Scientist: What does a binder make of the cysteine on the edge strand of this site? The target is RNA polymerase subunit Rpo8 from Fervidicoccus fontis: MKWEYLEIVDTKPSIIPTITIITARNEKIELTFEVSEKFGISYKKGEKIFLEFSREKIKPSSSFAFCGKTTLFSIKEEKDNSKVYLFSSGGFIIRLVSRQELQGLNITEDYFFCIDKH

The starting design is a 91-residue minibinder: MGYIKIKFNSEKVSDLKLLQEFFEKVDKEIEKLAKKYNIPKLDLNFVINKKKKQLKVFILVDSKSVSEEIYKKLRKDVKKAVKKVFKEVFN

In silico complex, binder last:
Amino acid sequence: MKWEYLEIVDTKPSIIPTITIITARNEKIELTFEVSEKFGISYKKGEKIFLEFSREKIKPSSSFAFCGKTTLFSIKEEKDNSKVYLFSSGGFIIRLVSRQELQGLNITEDYFFCIDKH
Amino acid sequence: MGYIKIKFNSEKVSDLKLLQEFFEKVDKEIEKLAKKYNIPKLDLNFVINKKKKQLKVFILVDSKSVSEEIYKKLRKDVKKAVKKVFKEVFN
């Protein structure tokens, strides 16, 4: 599953030193993810990014890609019927808010992700 | 949280087939090492920079789950394993 043209709307420091929290959104989802400043990849407000999840493959597609393996550990419904999906990769959280329920996602399962710049 | 960082340079870092093979082999190796050190899980992240022909590999470790002594041994074993897989796949 893939979401394109997520505009970075916020970057802010985490309570945990050296960690930055990035928020990006499009018409369908809001993505919040964490990176270490030591990863050497910069995210700036206004930049467009792509997110892809896959069960079996990493799929980097741009000149700069942040990829990994993450575990779905929480699915919650908000008051406006949007779904909140929380993934963890070694304690780095990926938070995905979707207006539509995402199919084929199961708690405790691992997913490959890539976050590409465009 | 903690991580073990390994950096590689290769003209082939944009080759998806090689990246996938590398990821799969590294993932298997860190599973073996997690079992060896009685760690619930080690997670794999990486950053690809095609312009610099660079692959940065991060093995994520919950620093609260390991002693400093075990972490030093784990770091050595992880770096050795990841470097071996890189040679097998990219060289």
């Amino acid at each position: 599953m893939k979401w394109e043209y997520l505009e970075i709307v916020d970057t802010k420091p985490s309570i945990i030193p050296t960690i930055t929290i990035i928020t990006a959104r499009n018409e369908k989802i809001e993505l919040t993810f964490e990176v270490s400043e030591k990863f050497g990849i910069s995210y700036k407000k206004g930049e467009k990014i792509f997110l892809e999840f896959s069960r079996e493959k990493i799929k980097p597609s741009s000149s700069f890609a942040f990829c990994g393996k993450t575990t779905l550990f929480s699915i919650k419904e908000e008051k406006d019927n949007s779904k909140v999906y929380l993934f963890s990769s070694g304690g780095f959280i990926i938070r995905l808010v979707s207006r539509q329920e995402l199919q084929g996602l199961n708690i405790t399962e691992d997913y490959f992700f890539c976050i590409d710049k465009h | 949280m903690g991580y073990i960082k390994i950096k590689f340079n290769s003209e082939k870092v944009s080759d998806l087939k090689l990246l996938q093979e590398f990821f799969e082999k590294v993932d298997k190796e860190i599973e073996k090492l997690a079992k060896k050190y009685n760690i619930p899980k080690l997670d794999l992240n990486f950053v690809i920079n095609k312009k610099k022909k660079q692959l940065k590999v991060f093995i994520l470790v919950d620093s609260k789950s390991v002693s400093e002594e075990i972490y030093k041994k784990l770091r050595k074993d992880v770096k050795k394993a990841v470097k071996k897989v890189f040679k097998e796949v990219f060289n």

Colleague: The binder's second strand pairs with the backbone of that cysteine, Cys67, and of target Ala65 and Lys69, with its first helix alongside. All the structures and binding effects here are computed, and none has been checked by experiment.

Scientist: Mutations are always in the binder, and the residues they touch are the target's. What about I48V+F58I? Ile48 pairs with Ala65 and touches Pro60, while Phe58, on the third strand, meets Phe39.

Colleague: That is predicted to weaken binding greatly, and no reliable placement emerges. Both side chains shrink, so lost hydrophobic packing is plausible.

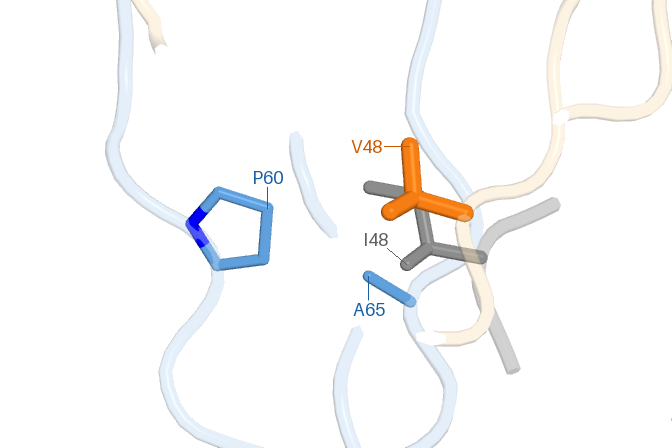
I48V beside target Pro60 and Ala65, with the old side chain gray, the new one orange and target residues blue. Only one of the repeated predictions is pictured each time, with dashes for its possible hydrogen bonds; some don't hold up in repeat predictions, and the text doesn't count them.

Scientist: And N45D+F46M, on the second strand? Asn45 touches Phe66 and hydrogen-bonds to Ser89; Phe46 rests against Ile58 and Cys67.

Colleague: It is a much poorer predicted binder, with an uncertain position. A charge beside target Phe66 may be costly, as may losing the binder's ring.

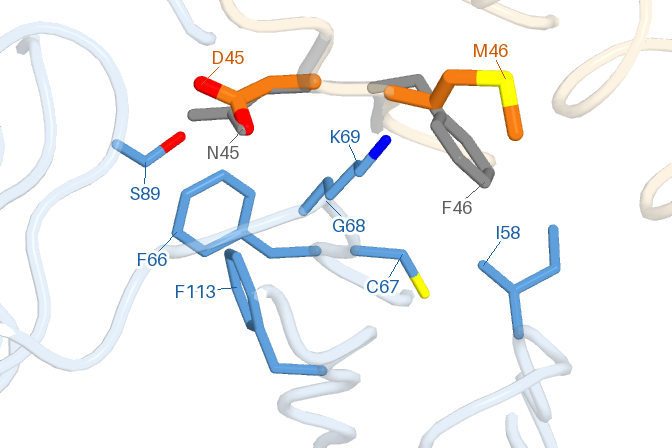
N45D+F46M overlaid on the earlier pose, near target Ile58, Phe66, Cys67 and Ser89.

Scientist: On the same strand, Asp43 touches Ser89 and bonds to the Gly90 backbone, and Val47 touches Ile41. How does D43T+V47A fare?

Colleague: It comes out far behind in the prediction, without a settled arrangement. Threonine may miss the hydrogen bond, and alanine may leave a gap.

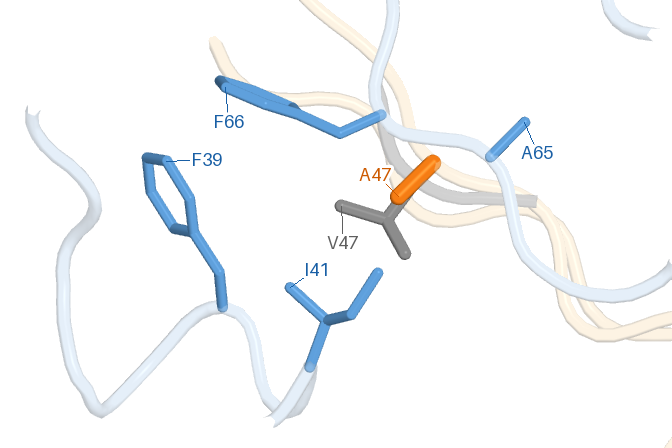
V47A overlaid on the earlier pose, near target Phe39, Ile41 and Phe66.

Scientist: What of M1F+Y3F? Met1 lies against Gly91 and Phe92, and Tyr3, on the first strand, against Lys38.

Colleague: Predicted binding is much weaker. The complex is too uncertain to read, and the old contacts don't explain why.

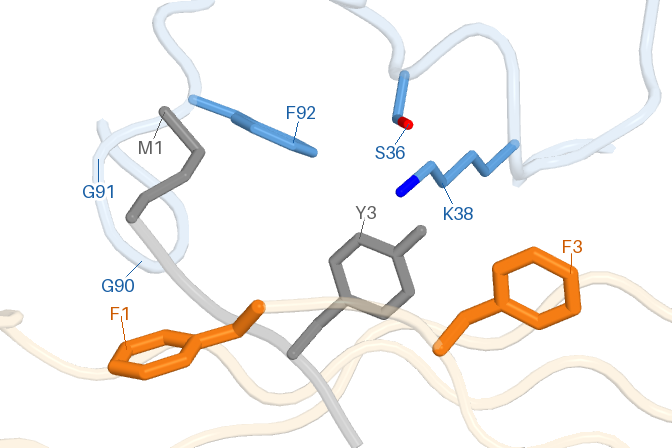
M1F+Y3F overlaid on the earlier pose, near target Lys38, Gly91 and Phe92.

Scientist: Take Q20R+D27Y+L44V+K50P. In the helix, Gln20 bonds to the backbone of Glu56 and Ile58, and Asp27 forms a salt bridge with Lys69. Leu44 pairs with the Lys69 backbone, and loop residue Lys50 with that of Ser63.

Colleague: This candidate falls far behind in the prediction and has no convincing fit. Tyrosine cannot keep the salt bridge and proline lacks a backbone NH, but any of the mutations could contribute.

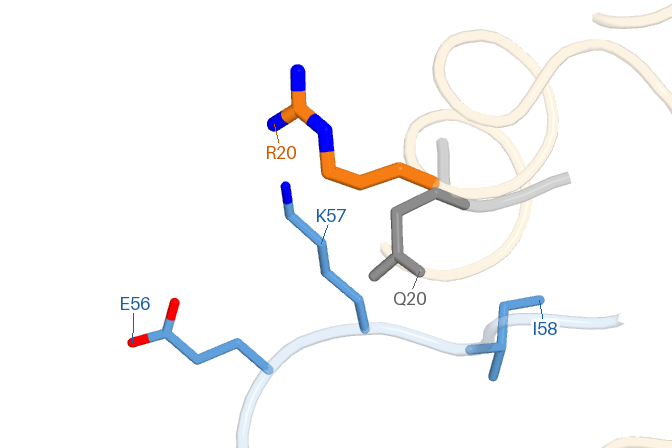
Q20R overlaid on the earlier pose, near target Glu56, Lys57 and Ile58.

Scientist: And Y3M+K50E, where Tyr3 touches Lys38 and Lys50 meets Ser62 and Ser63?

Colleague: It is a far poorer predicted binder, with no dependable placement. The reversed charge might disturb the loop, though the cause is unclear. The starting sequence remains the working design.

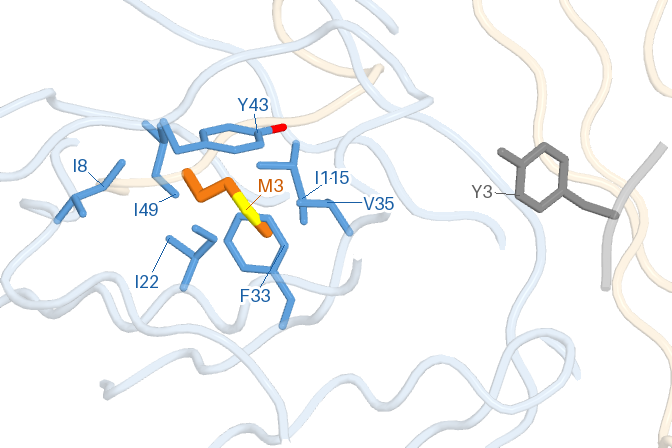
Y3M overlaid on the earlier pose, with target Ile22, Phe33, Val35 and Tyr43.

Scientist: What about L44V+N45L? Leu44 makes that backbone bond with Lys69, and Asn45 sits between Phe66 and Ser89.

Colleague: This is predicted to strengthen binding greatly and becomes the working design. Val44 keeps the backbone bond. Leu45 gives up the Ser89 hydrogen bond and nestles among target Phe39, Phe66 and Phe113. That aromatic patch probably prefers a hydrocarbon to an amide or the earlier aspartate, although Val44 may share the credit.

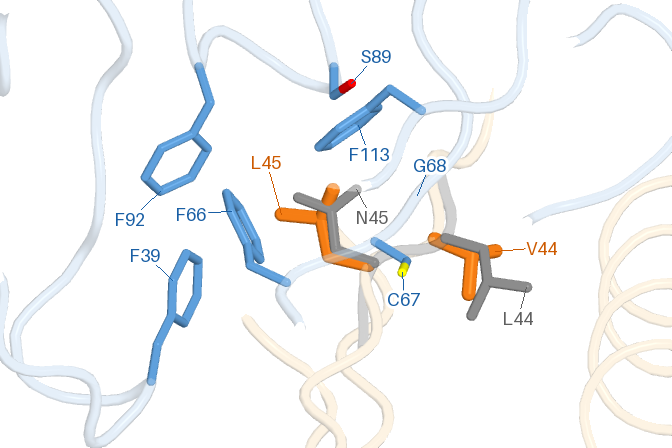
L44V+N45L with target Phe39, Phe66, Ser89 and Phe113.

Scientist: On the third strand, Phe58 now touches Lys38 and Phe39, and Leu60 touches Ser89, Gly90 and Phe92. What does F58L+L60Y do?

Colleague: It is predicted to weaken binding. Leu58 retains only Phe39, Tyr60 loses Ser89, and binder Val44 loses its backbone bond to Lys69. Thinner packing may loosen the neighboring strand pairing.

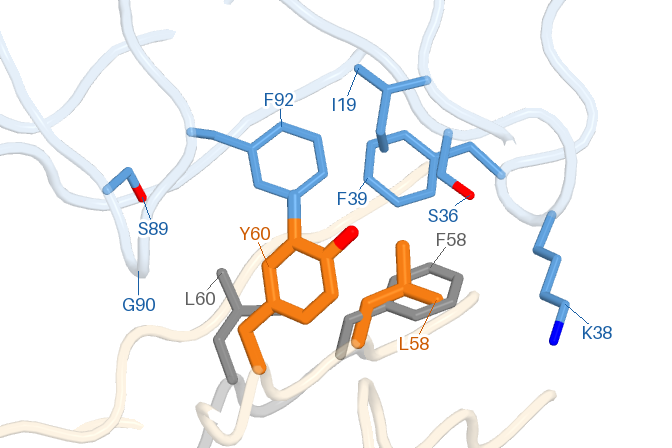
F58L+L60Y with target Lys38, Phe39, Ser89, Gly90 and Phe92.

Scientist: Consider F23K+D43N+I48Y+L60N. Helix residue Phe23 touches Ile58, Ile48 now lies against Ala65 and Cys67, and Asp43 and Leu60 both meet Ser89 and Gly90.

Colleague: The prediction puts it far behind and cannot place it reliably. Turning two hydrophobic contacts polar probably hurts, and tyrosine may fit poorly at 48.

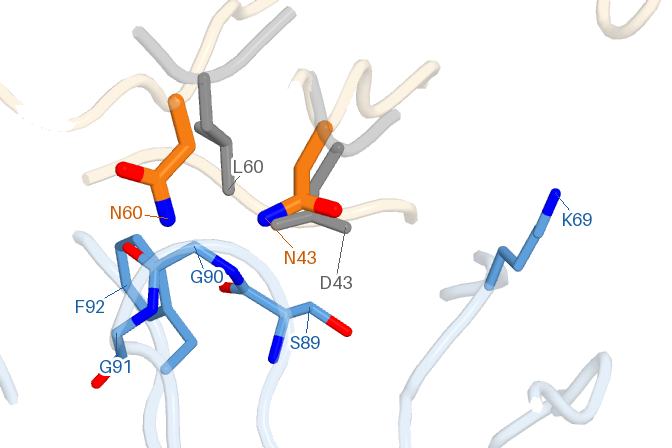
D43N+L60N overlaid on the earlier pose, near target Ser89, Gly90 and Phe92.

Scientist: How about L16S+F46Y? Leu16, in the helix, touches Pro60, and Phe46 pairs with Cys67 and rests against it.

Colleague: It comes out ahead in the prediction, so both mutations carry forward. Ser16 touches Lys59 and hydrogen-bonds to the Pro60 backbone, while Tyr46 keeps Cys67 and adds Gly68. Binder Phe23 also reaches Cys67, and Leu45 reaches Phe92. Helix and strand may seat more closely together on the target, but neither mutation is isolated.

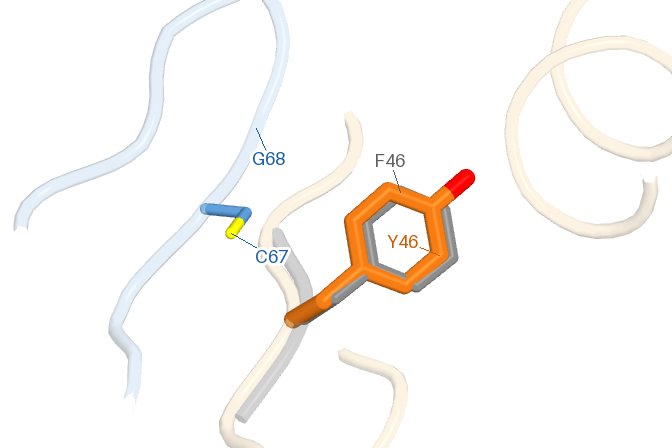
F46Y beside target Cys67 and Gly68.

Scientist: And E24Y+I48Y+K51V+F58L? Helix residue Glu24 touches Lys57, and loop residue Lys51 touches Ser63 and Phe64. Ile48 still covers Ala65 and Cys67, and Phe58 covers Lys38 and Phe39.

Colleague: That is a much poorer predicted binder. Tyr24 keeps Lys57, but Tyr48 holds only its backbone bond, Val51 makes no lasting contact, and Leu58 loses Lys38. Binder Phe23 also leaves Ile58 and Cys67. These losses seem to outweigh a new salt bridge from binder Asp27 to Lys57.

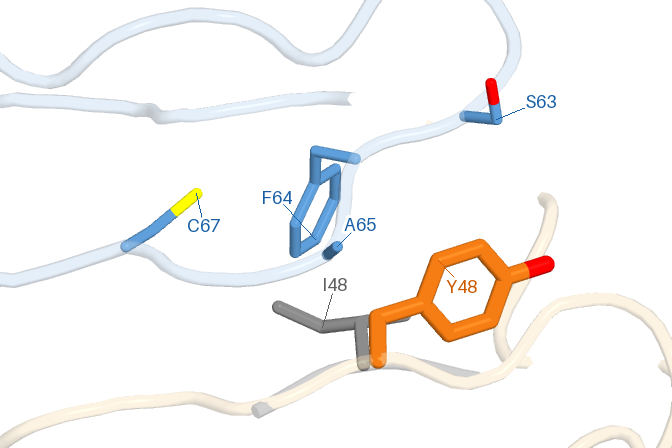
I48Y with target Ser63, Phe64, Ala65 and Cys67.

Scientist: What happens with E24D+V47I, given that Glu24 touches Lys57 and Val47 touches Phe39 and Ile41?

Colleague: It comes out behind in the prediction. Asp24 gains a salt bridge with Lys57, and other polar contacts appear, but Ile47 trades Ile41 for Phe66 and binder Phe23 loses Ile58. Perhaps the added polar contacts cannot repay the disturbed packing.

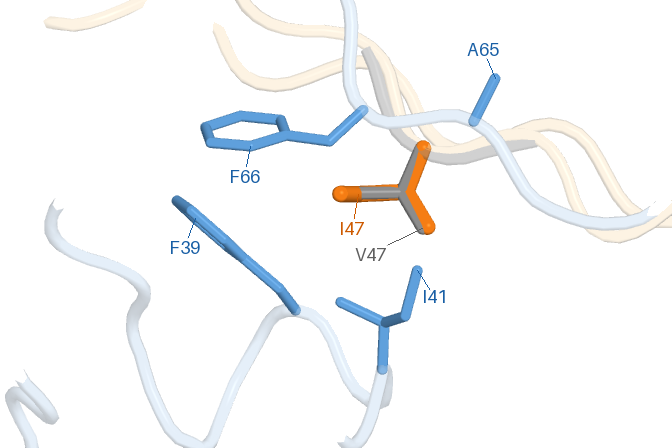
V47I with target Phe39, Ile41, Ala65 and Phe66.

Scientist: And Y3E+K17D+V47I+L60Y? Tyr3 touches Lys38 and Phe92, and helix residue Lys17 only grazes Lys59. Val47 meets Phe39 and Ile41, and Leu60 meets Ser89, Gly90 and Phe92.

Colleague: This is a better predicted binder and the new working design. Glu3 forms a salt bridge with Lys38, as does Asp17 with Lys59. Ile47 spans Phe39, Ile41 and Phe66, and Tyr60 rests on Gly90 and Phe92. Complementing the target's lysines plausibly helps. V47I and L60Y each appear in a losing candidate too, so their value may depend on context.

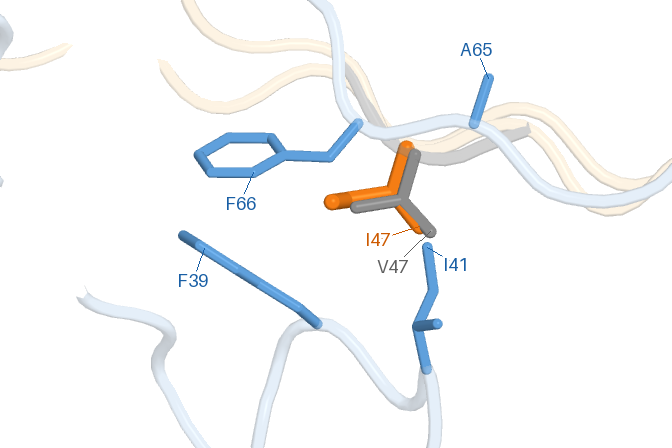
V47I among target Phe39, Ile41, Ala65 and Phe66.

Scientist: What about E3Y+S16K+Q20E+I47V? Glu3 and Ile47 have those contacts, Ser16 bonds to Pro60, and Gln20 lies along Lys57, Ile58 and Lys59.

Colleague: Binding is predicted to weaken. Tyr3 touches Lys38 without a salt bridge, Lys16 loses the Pro60 bond, and Val47 loses Phe66. Glu20 keeps the same neighbors but forms no salt bridge, so an acid near lysines apparently isn't enough to compensate.

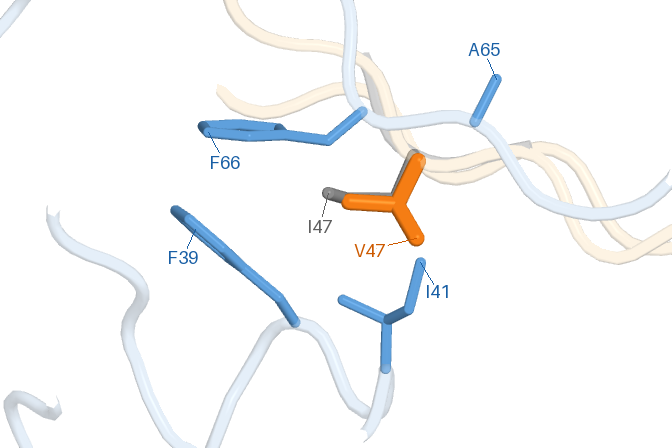
I47V with target Phe39, Ile41, Ala65 and Phe66.

Scientist: Phe23 now sits against Ile58, Pro60 and Cys67, and Asp43 still bonds to Gly90. How does F23Q+D43E fare?

Colleague: It is predicted to weaken binding sharply, leaving the docking unresolved. Glutamine probably suits that nonpolar patch poorly, and glutamate may be too long for the backbone bond.

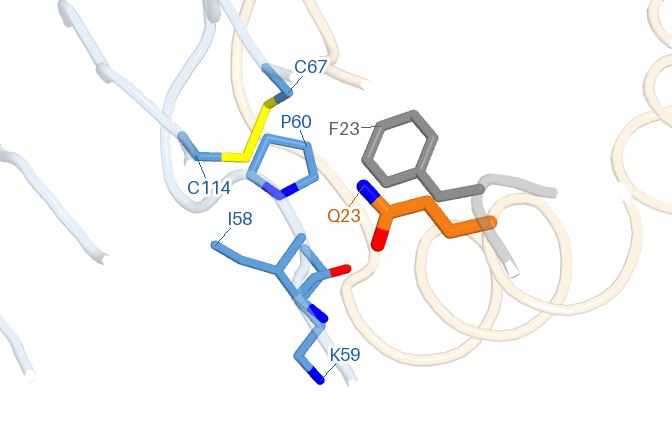
F23Q overlaid on the earlier pose, near target Ile58, Pro60 and Cys67.

Scientist: And Q20K+V44L+Y46F+I48Y? Gln20 lies along Lys57 to Lys59, while Val44, Tyr46 and Ile48 pair with Lys69, Cys67 and Ala65, respectively.

Colleague: It comes out far behind in the prediction, with no trustworthy arrangement. Lys20 may be repelled by the target's lysines. Every candidate containing I48Y fares badly, though always alongside other mutations.

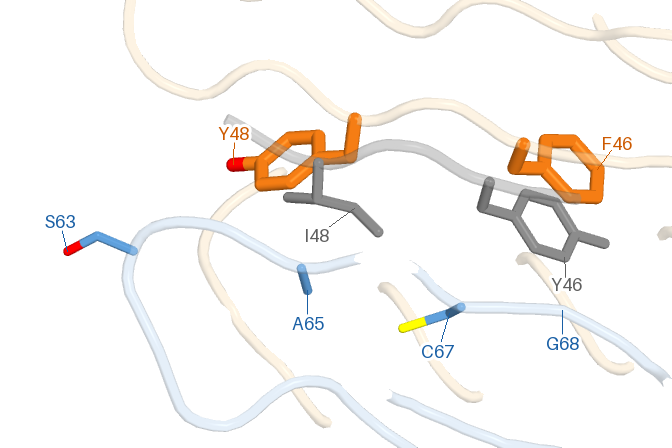
Y46F+I48Y overlaid on the earlier pose, near target Ala65, Cys67 and Gly68.

Scientist: Which design is best overall?

Colleague: The one carrying Y3E+L16S+K17D+L44V+N45L+F46Y+V47I+L60Y is a far better predicted binder than the start, with a confidently modeled interface. Its sequence is: MGEIKIKFNSEKVSDSDLLQEFFEKVDKEIEKLAKKYNIPKLDVLYIINKKKKQLKVFIYVDSKSVSEEIYKKLRKDVKKAVKKVFKEVFN

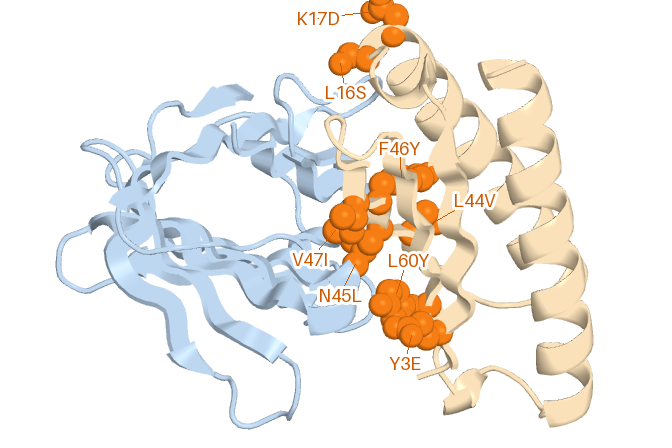
The final complex, with the target pale blue, the binder pale orange and side chains that differ from the start as orange spheres.

Scientist: So what does this target want from a binder?

Colleague: The predictions favor a strand whose positions 44, 46 and 48 pair with the backbone of target Lys69, Cys67 and Ala65, here using valine, tyrosine and isoleucine. Between them, they favor aliphatic side chains: Leu45 against target Phe66, Phe92 and Phe113, and Ile47 against Phe39, Ile41 and Phe66. Binder Phe23 covers target Ile58, Pro60 and Cys67, Phe58 covers Lys38 and Phe39, and a bulky residue at 60 meets Phe92.

Around that core, they favor acids at binder positions 3, 17 and 27, facing target Lys38, Lys59 and Lys69, and short polar side chains at 16 and 43 that bond to the target's backbone. They argue against a polar residue at 23, a charge at 45, tyrosine at 48 and smaller side chains at 47 or 58. Since the mutations all come in combinations, each preference is an inference.